Mutating an antibody Fv against ribosomal protein uL22

The target is large ribosomal subunit protein uL22 from Planctomycetota: MAQIRSESKFVRISSSKLKTTADLIRGQRIRLAQQSLEYLPNRGAKLLRKCLASLVANAEDRGVRNADNLVLTKVEIGTGPIMRRIRPMSRGQAFVIRKRLSHIFMAVDVPELS

The starting Fv, with its heavy chain (HC) and light chain (LC) each numbered sequentially: VH: EVQLVQSGAEVKKPGASVKVSCKASGYNFFFTALYWVRQAPGQGLEWIGEILVVSGGTNFNEKFKSRATLTVDTSTSTAYLELSSLRSEDTAVYYCARLQEDYYWGQGTLVTVSS VL: DIQMTQSPSSLSASVGDRVTITCKASQNVGFDLAWFQQKPGKAPKGLIRSATTRQSGVPSRFSGSGSGTDFTLTISSLQPEDFATYYCQQLGSDDFTFGQGTKVEIK

Backbone model:
């Protein structure tokens, strides 16, 4: 069994904000996952939808005829590096804001392709 | 504990309509798809159509497209198949199913069409 | 649209036998093929999705193989509870057609 994969690294959102939506679409057929993500109004759903579109494109490049019915078996959210931001304050002072980035990994399982 | 519980058996005359219900429990109904399949006595399985609950979008076997209607009621987590202009060859057990990563089927609803 | 032809339409076998059922699609369906088991008076039960992936709770003696147009369900050592009718279904187009079924009977 081979995998077709896509990933979105260094997305500017916390993993906790992605995880609920990722759990919702795991195990859905791609057609349903696309519609579920389109319905949801949050930024995490938009980022997941972009990653899913890449997965579909990768499947089509590998010769999958109708990717819409493949089962989305892997939706994993990884923690990425902390992005440091400096916010100026009055009187020349500054403080550091830390934002954690996340990674999105998606896959479908396919039989071997020649 | 996913369950799909269907309405009881129906007897109809030719030309009538039937509406079979399928009540879902144990999962998030809104973010799912439901399939309808039938099986005539002693025969194989025949796909009727699919409804994606989140959008209301439907997809039909061309054989049934003019006579079948798929709807959902999200407040009761219930899907419906309505089949109109019934004929004797529509006598079958009608199943609803959730066919995603895991597969769950309703118990079936016998619809008998006789004069 | 896509015709699914199962072979054989029926077979007789003994407990412990290796059983092979084939399913041929009239067009390439990629990997979008499921296998189901149905016993008399019962709803179908899912066995295999995506040509090769066993459903949860399905014994390891059931295996699926193939892609494109030619698919196989194998039962490596038939058990008494495996006497049933088996169906393939393609999901590679919008009409989701079933094969005609293969009845596995006790010899």
């Amino acid at each position: 069994m081979a995998q077709i994969r896509s990933e979105s690294k260094f997305v500017r959102i916390s993993s906790s904000k992605l995880k609920t939506t990722a759990d919702l679409i795991r195990g859905q057929r791609i057609r349903l996952a696309q519609q579920s993500l389109e319905y949801l109004p949050n930024r995490g759903a938009k980022l997941l939808r972009k990653c899913l579109a890449s997965l579909v494109a990768n499947a089509e490049d590998r010769g999958v005829r109708n990717a819409d019915n493949l089962v989305l078996t892997k939706v994993e959210i990884g923690t990425g590096p902390i992005m440091r931001r400096i916010r100026p304050m009055s009187r020349g002072q500054a403080f550091v804001i830390r934002k954690r980035l996340s990674h999105i990994f998606m896959a479908v399982d396919v039989p071997e392709l020649s | 504990e996913v369950q799909l519980v269907q309405s009881g058996a129906e007897v109809k005359k030719p030309g009538a309509s039937v509406k079979v219900s399928c009540k879902a429990s144990g999962y998030n109904f809104f973010f799912t798809a439901l399939y309808w399949v039938r099986q005539a006595p002693g025969q194989g399985l025949e796909w009727i159509g699919e409804i994606l609950v989140v959008s209301g979008g439907t997809n039909f076997n061309e054989k049934f497209k003019s006579r079948a209607t798929l709807t959902v009621d999200t407040s009761t987590s219930t899907a419906y198949l309505e089949l109109s202009s019934l004929r004797s060859e529509d006598t079958a057990v009608y199943y609803c199913a959730r066919l995603q990563e895991d597969y769950y089927w309703g118990q079936g609803t016998l619809v008998t069409v006789s004069s | 649209d896509i015709q699914m032809t199962q072979s054989p339409s029926s077979l007789s076998a003994s407990v412990g036998d290796r059983v092979t059922i084939t399913c041929k699609a009239s067009q390439n369906v990629g990997f979008d093929l499921a296998w189901f088991q149905q016993k008399p008076g019962k709803a179908p039960k899912g066995l295999i999705r995506s040509a090769t992936t066993r459903q949860s709770g399905v014994p390891s003696r059931f295996s699926g193989s193939g892609s494109g147009t030619d698919f196989t369900l194998t039962i490596s050592s038939l058990q008494p509870e495996d006497f049933a009718t088996y169906y393939c279904q393609q999901l590679g187009s919008d009409d989701f057609t079933f094969g005609q079924g293969t009845k596995v009977e006790i010899k």

Every structure and binding outcome described here is computed, not measured.

Candidate 1, HC V54L, is a large predicted loss against the starting baseline. The CDR-H2 valine rests against Q35 and Y39 on a target helix, whereas the leucine variant cannot be placed on the target with confidence. Leucine is also hydrophobic but reaches farther and branches later, so shape probably matters here.

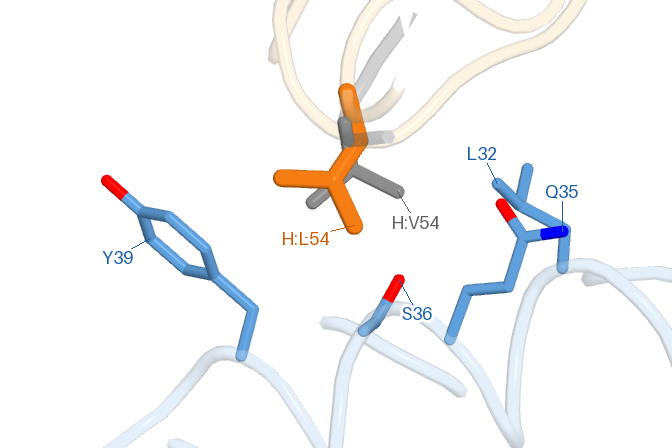
HC V54L beside target L32, Q35, S36 and Y39, with the old side chain gray, the new one orange and target residues blue. Throughout, dashed lines are the polar contacts of just the one model drawn; a bond that most other predictions lack is treated as absent in the text.

Candidate 2 carries HC F30W + HC Y35D and ranks far worse. In the baseline, HC F30 lies against target Y39 and HC Y35 hydrogen-bonds to target R29. The mutant yields no reliable complex. Tryptophan may be too bulky, or aspartate too short to replace tyrosine despite a charge that suits arginine, but the effects cannot be separated.

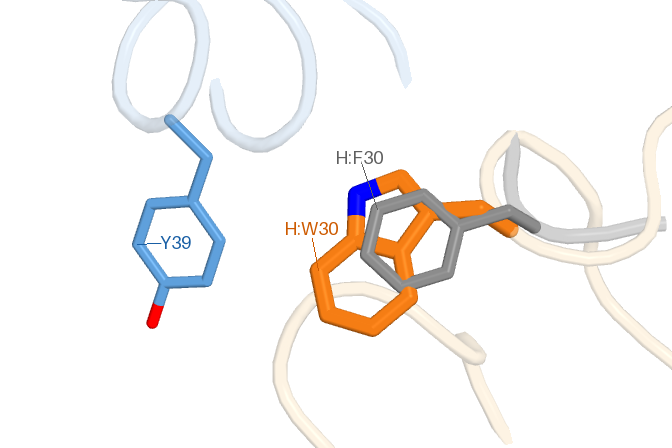
HC F30W next to target Y39.

Candidate 3, HC V54S + LC G92H, is predicted to impair binding severely. It alters both the valine touching target Q35 and Y39 and the CDR-L3 glycine whose backbone hydrogen-bonds to target N66. Serine offers less nonpolar surface and histidine needs more room, but the modelled complex is too uncertain to show which matters.

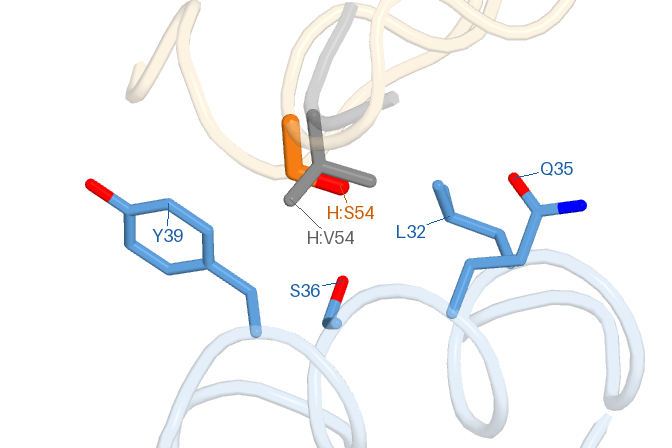
HC V54S with target L32, Q35, S36 and Y39.

Candidate 4, HC F31S + HC V54Q, is a much poorer predicted binder. HC F31 in CDR-H1 nestles among target L24, S36, Y39 and L40, with a backbone hydrogen bond to target Q28. Serine is unlikely to fill that largely hydrophobic patch, and glutamine puts a long polar group at HC 54. Either could explain why no convincing binding mode emerges.

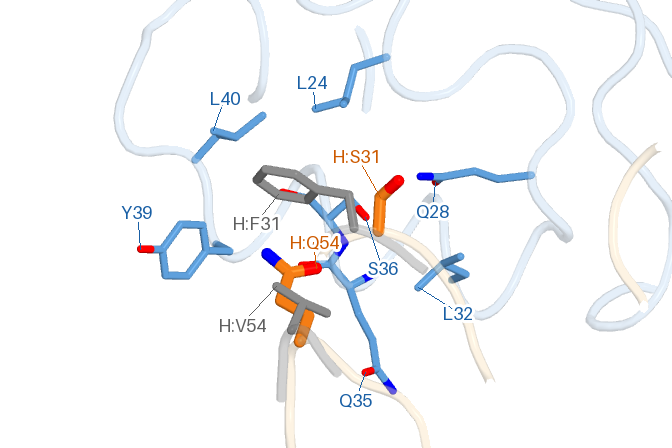
HC F31S + HC V54Q overlaid on the baseline pose, among target L24, Q28, Q35, S36, Y39 and L40.

Candidate 5, LC R49Y, leaves predicted binding about unchanged and is not kept. The framework arginine touches target V71, while tyrosine finds no consistent partner. LC F31 exchanges target L113 for M1 and D109, and backbone hydrogen bonds from HC E101 to target G27 and from LC L91 to target N69 disappear. The arginine's contact appears dispensable.

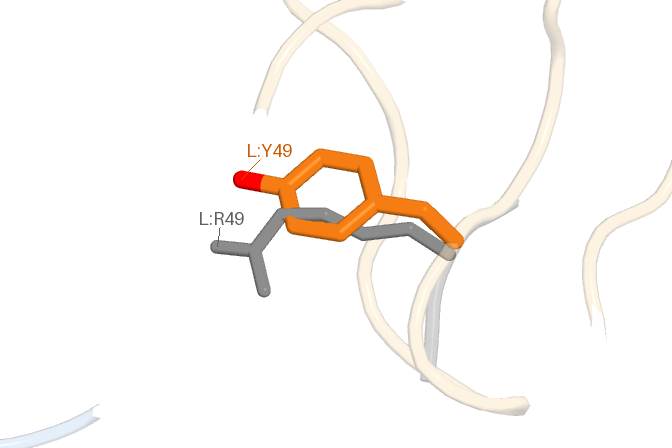
LC R49Y, with the old binder overlaid on the new pose and no target residue near enough to draw.

For candidate 6, HC Q100D + LC R49L, the result is a large predicted loss. HC Q100 in CDR-H3 skims target G27, Q28, R29, L32 and V71, but aspartate grazes only G27. LC L49 has no stable contact, HC E101 lets go of target G27, and LC F31 trades target L113 for M1. Since tyrosine is tolerated at LC 49, the short, charged aspartate is the likelier cause, though neither mutation is tested alone.

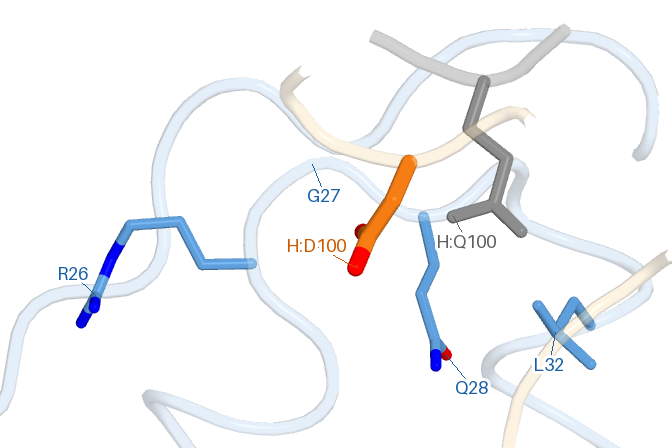
HC Q100D near target R26, G27, Q28 and L32.

Candidate 7 combines HC E101D + LC L91D and ranks far worse. In the baseline, HC E101 contacts target G27 and V71 and shares a backbone hydrogen bond with G27, while the LC L91 backbone bonds to target N69. Aspartate could in principle preserve both bonds, and with no dependable model of the mutant complex, the contacts leave the loss unexplained.

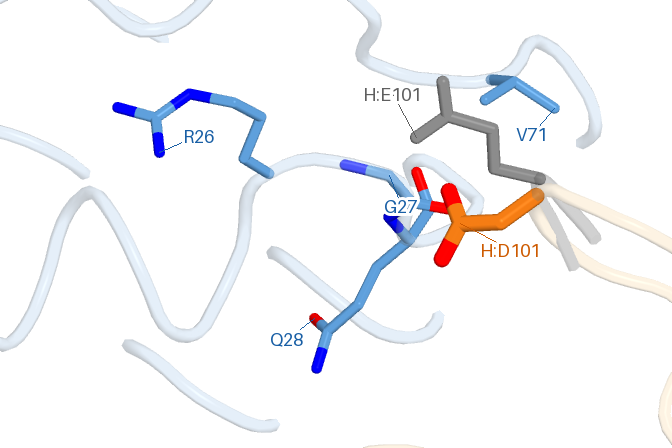
HC E101D overlaid on the baseline pose, near target R26, G27, Q28 and V71.

Candidate 8, HC V54I + HC Q100K, is a poorer predicted binder, so the starting Fv remains the baseline. Isoleucine keeps target Q35 and Y39 and adds S36. Lysine lies along target G27 and Q28 and hydrogen-bonds to the target L24 backbone. Elsewhere, LC F96 gains target R29 and LC F31 shifts partners, but the HC E101 bond to target G27 and the LC R49 contact with target V71 are lost. The new contacts may not repay the ones they displace.

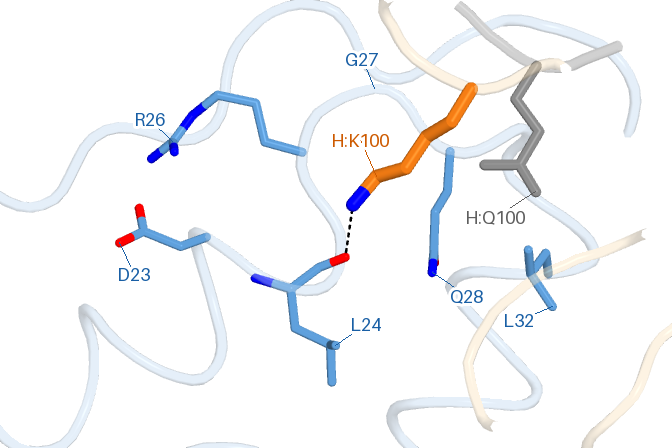
HC Q100K among target D23, L24, R26, G27, Q28 and L32.

Candidate 9, LC G92F, is a predicted gain and becomes the baseline. Glycine offers only a backbone hydrogen bond to target N66. Phenylalanine lays its ring against target N66 and L70, and its backbone bonds to target N69. Covering this loop with a large nonpolar side chain plausibly drives the gain. Wider changes may contribute: target R29 acquires a salt bridge with LC D32 and a hydrogen bond with the LC L91 backbone. Meanwhile, HC E101 releases target G27, and LC F31 moves from target L113 to M1.

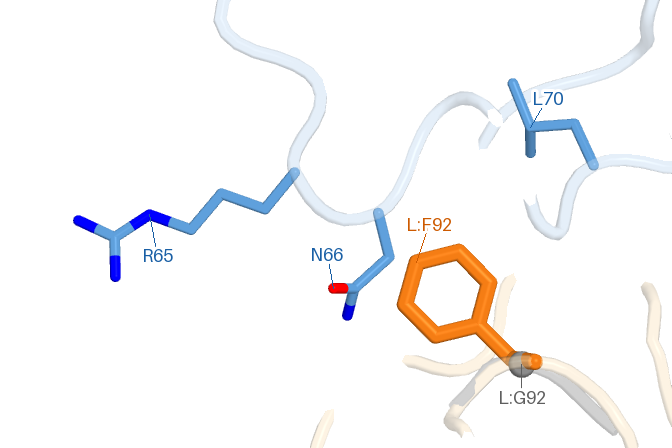
LC G92F beside target R65, N66 and L70, with the old binder overlaid on the new pose.

Candidate 10, HC F30L + LC F92S, ranks worse than this new baseline. Leucine still touches target Y39. Serine keeps the backbone bond to target N69 but gives up the ring's contacts with N66 and L70, and LC D94 loses a hydrogen bond to target N69. This suggests that the ring at LC 92 matters, although the HC mutation may share the blame.

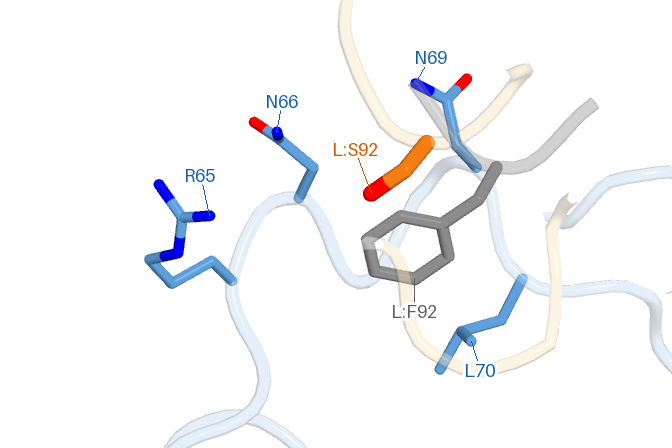
LC F92S with target R65, N66, N69 and L70.

With HC Q100L, candidate 11 is predicted to impair binding. Glutamine and leucine both just brush target G27, Q28 and L32, so the contacts do not account for the difference.

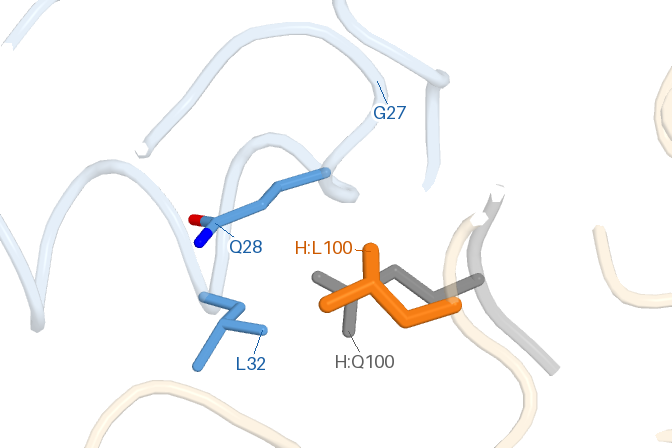
HC Q100L near target G27, Q28 and L32.

Candidate 12, HC F31R + HC S55G, brings a large predicted loss. A charged side chain replaces the ring seated among target L24, S36, Y39 and L40, and glycine removes the serine that hydrogen-bonds to target Q35. The Fv no longer docks convincingly. As in candidate 4, the patch seems to want a hydrophobic group, but a second mutation again clouds the reading.

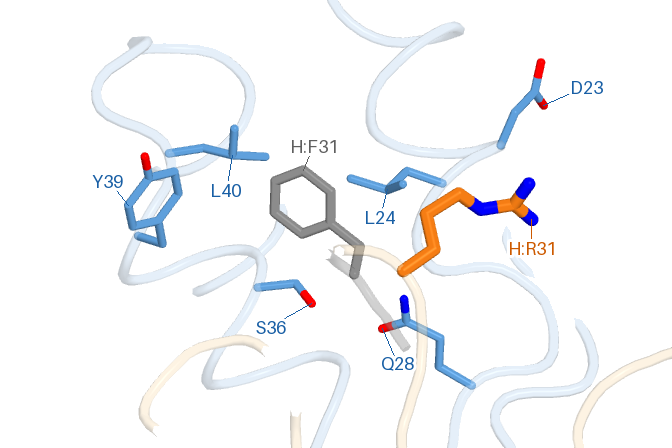
HC F31R overlaid on the baseline pose, among target D23, L24, Q28, S36, Y39 and L40.

Candidate 13 pairs HC V54L + HC S55H and is a far poorer predicted binder. The baseline's small valine and serine both meet target Q35, and the valine also meets Y39. Enlarging both leaves the complex unresolved, perhaps by crowding the helix. Leucine alone is very costly in candidate 1, so little can be concluded about histidine.

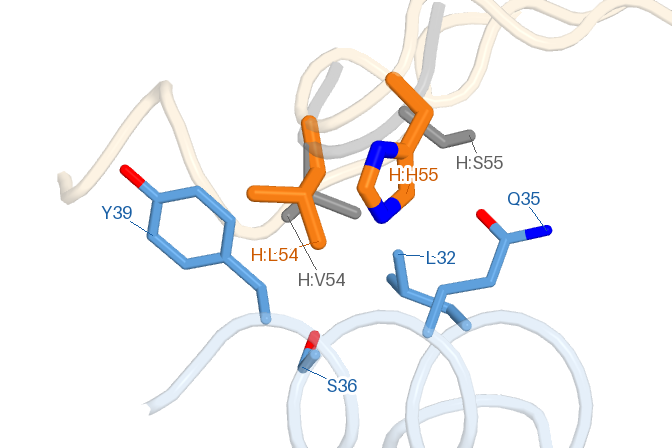
HC V54L + HC S55H beside target L32, Q35, S36 and Y39.

Candidate 14, HC E101G, ranks level with the baseline and is not adopted. With LC G92F in place, the glutamate only grazes target R26, and glycine makes no lasting contact. The side chain apparently contributes little in this arrangement.

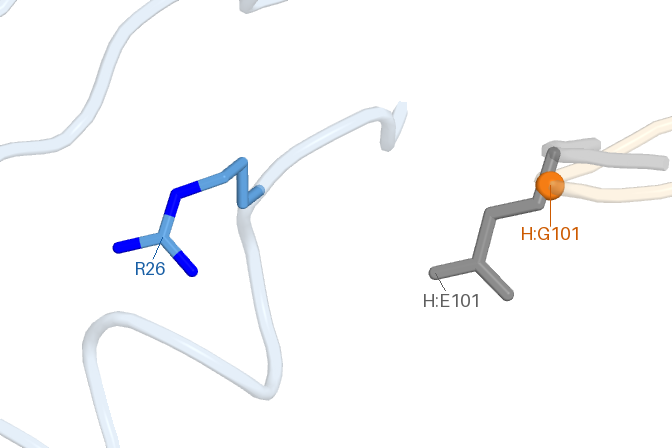
HC E101G near target R26.

Candidate 15, LC F31Y, makes essentially no predicted difference, and the baseline stands. This CDR-L1 ring keeps target M1 and D109 and adds V110. The site seems to accommodate a hydroxyl without rewarding it.

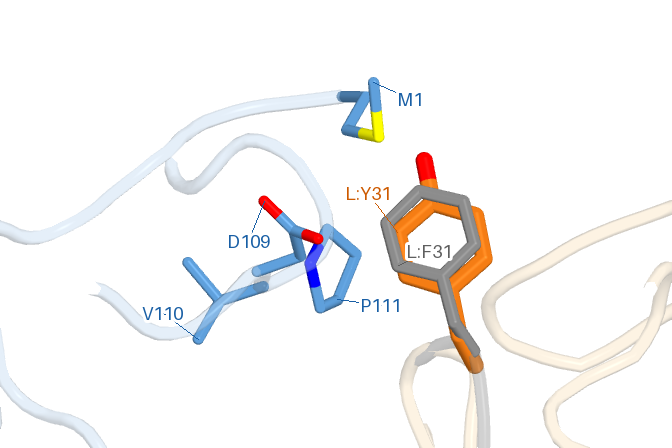
LC F31Y with target M1, D109, V110 and P111.

Candidate 16, LC G30Q + LC F31M, is predicted to improve binding, and both mutations are kept. Glycine scarcely reaches target P111, whereas glutamine rests on both L70 and P111. Methionine retains target M1 and D109 and adds V110. Contacts also form between HC Q100 and target Q28, LC S67 and target P111, and LC F92 and target N69, while HC E50 loses its salt bridge with target R31. Tyrosine reaches V110 without benefit, so the space filled by glutamine may matter more, but neither mutation is isolated.

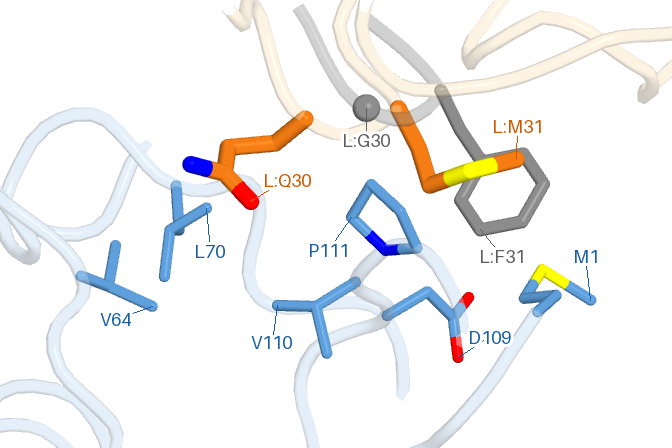
LC G30Q + LC F31M among target M1, V64, L70, D109, V110 and P111.

The best design overall carries LC G30Q + LC F31M + LC G92F. It ranks far better than the starting Fv, and its interface is predicted with confidence. Its sequence is: VH: EVQLVQSGAEVKKPGASVKVSCKASGYNFFFTALYWVRQAPGQGLEWIGEILVVSGGTNFNEKFKSRATLTVDTSTSTAYLELSSLRSEDTAVYYCARLQEDYYWGQGTLVTVSS VL: DIQMTQSPSSLSASVGDRVTITCKASQNVQMDLAWFQQKPGKAPKGLIRSATTRQSGVPSRFSGSGSGTDFTLTISSLQPEDFATYYCQQLFSDDFTFGQGTKVEIK

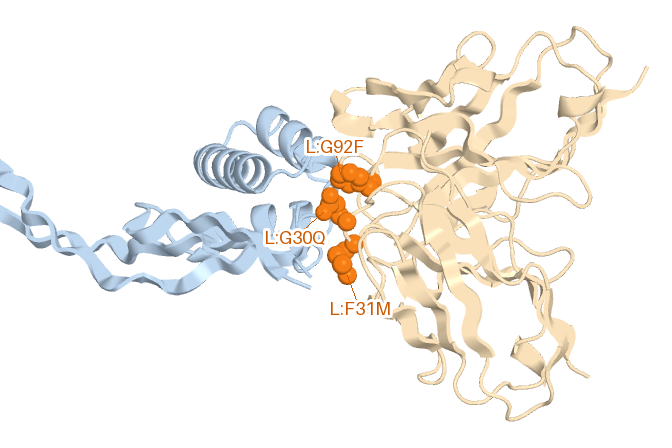
The whole final complex, with the target pale blue, the binder pale orange and the side chains that differ from the start as orange spheres.

On the HC side, the predictions favor keeping the original fit to the target's helices. That means phenylalanine at HC 31 for the patch around target L24, Y39 and L40, with HC F30 on target Y39 and HC L52 on target R31 and L32. It also means a compact valine at HC 54 and a small hydrogen-bonding serine at HC 55 against target Q35, plus glutamine at HC 100 beside target Q28.

On the LC side, they favor side chains that reach the target's loops where glycine leaves room: phenylalanine at LC 92 over target N66, N69 and L70, and glutamine at LC 30 against target L70 and P111, together with a flexible, nonpolar methionine at LC 31. Acidic LC D94 pairs with target R31, and the LC L91 backbone holds target R29.

The predictions most directly disfavor leucine at HC 54 or HC 100. From paired mutations only, they also argue against polar or charged residues at HC 31, serine in place of LC F92, and the added aspartates, even though the target site has several arginines. LC R49Y, LC F31Y and HC E101G appear tolerated but offer no predicted gain.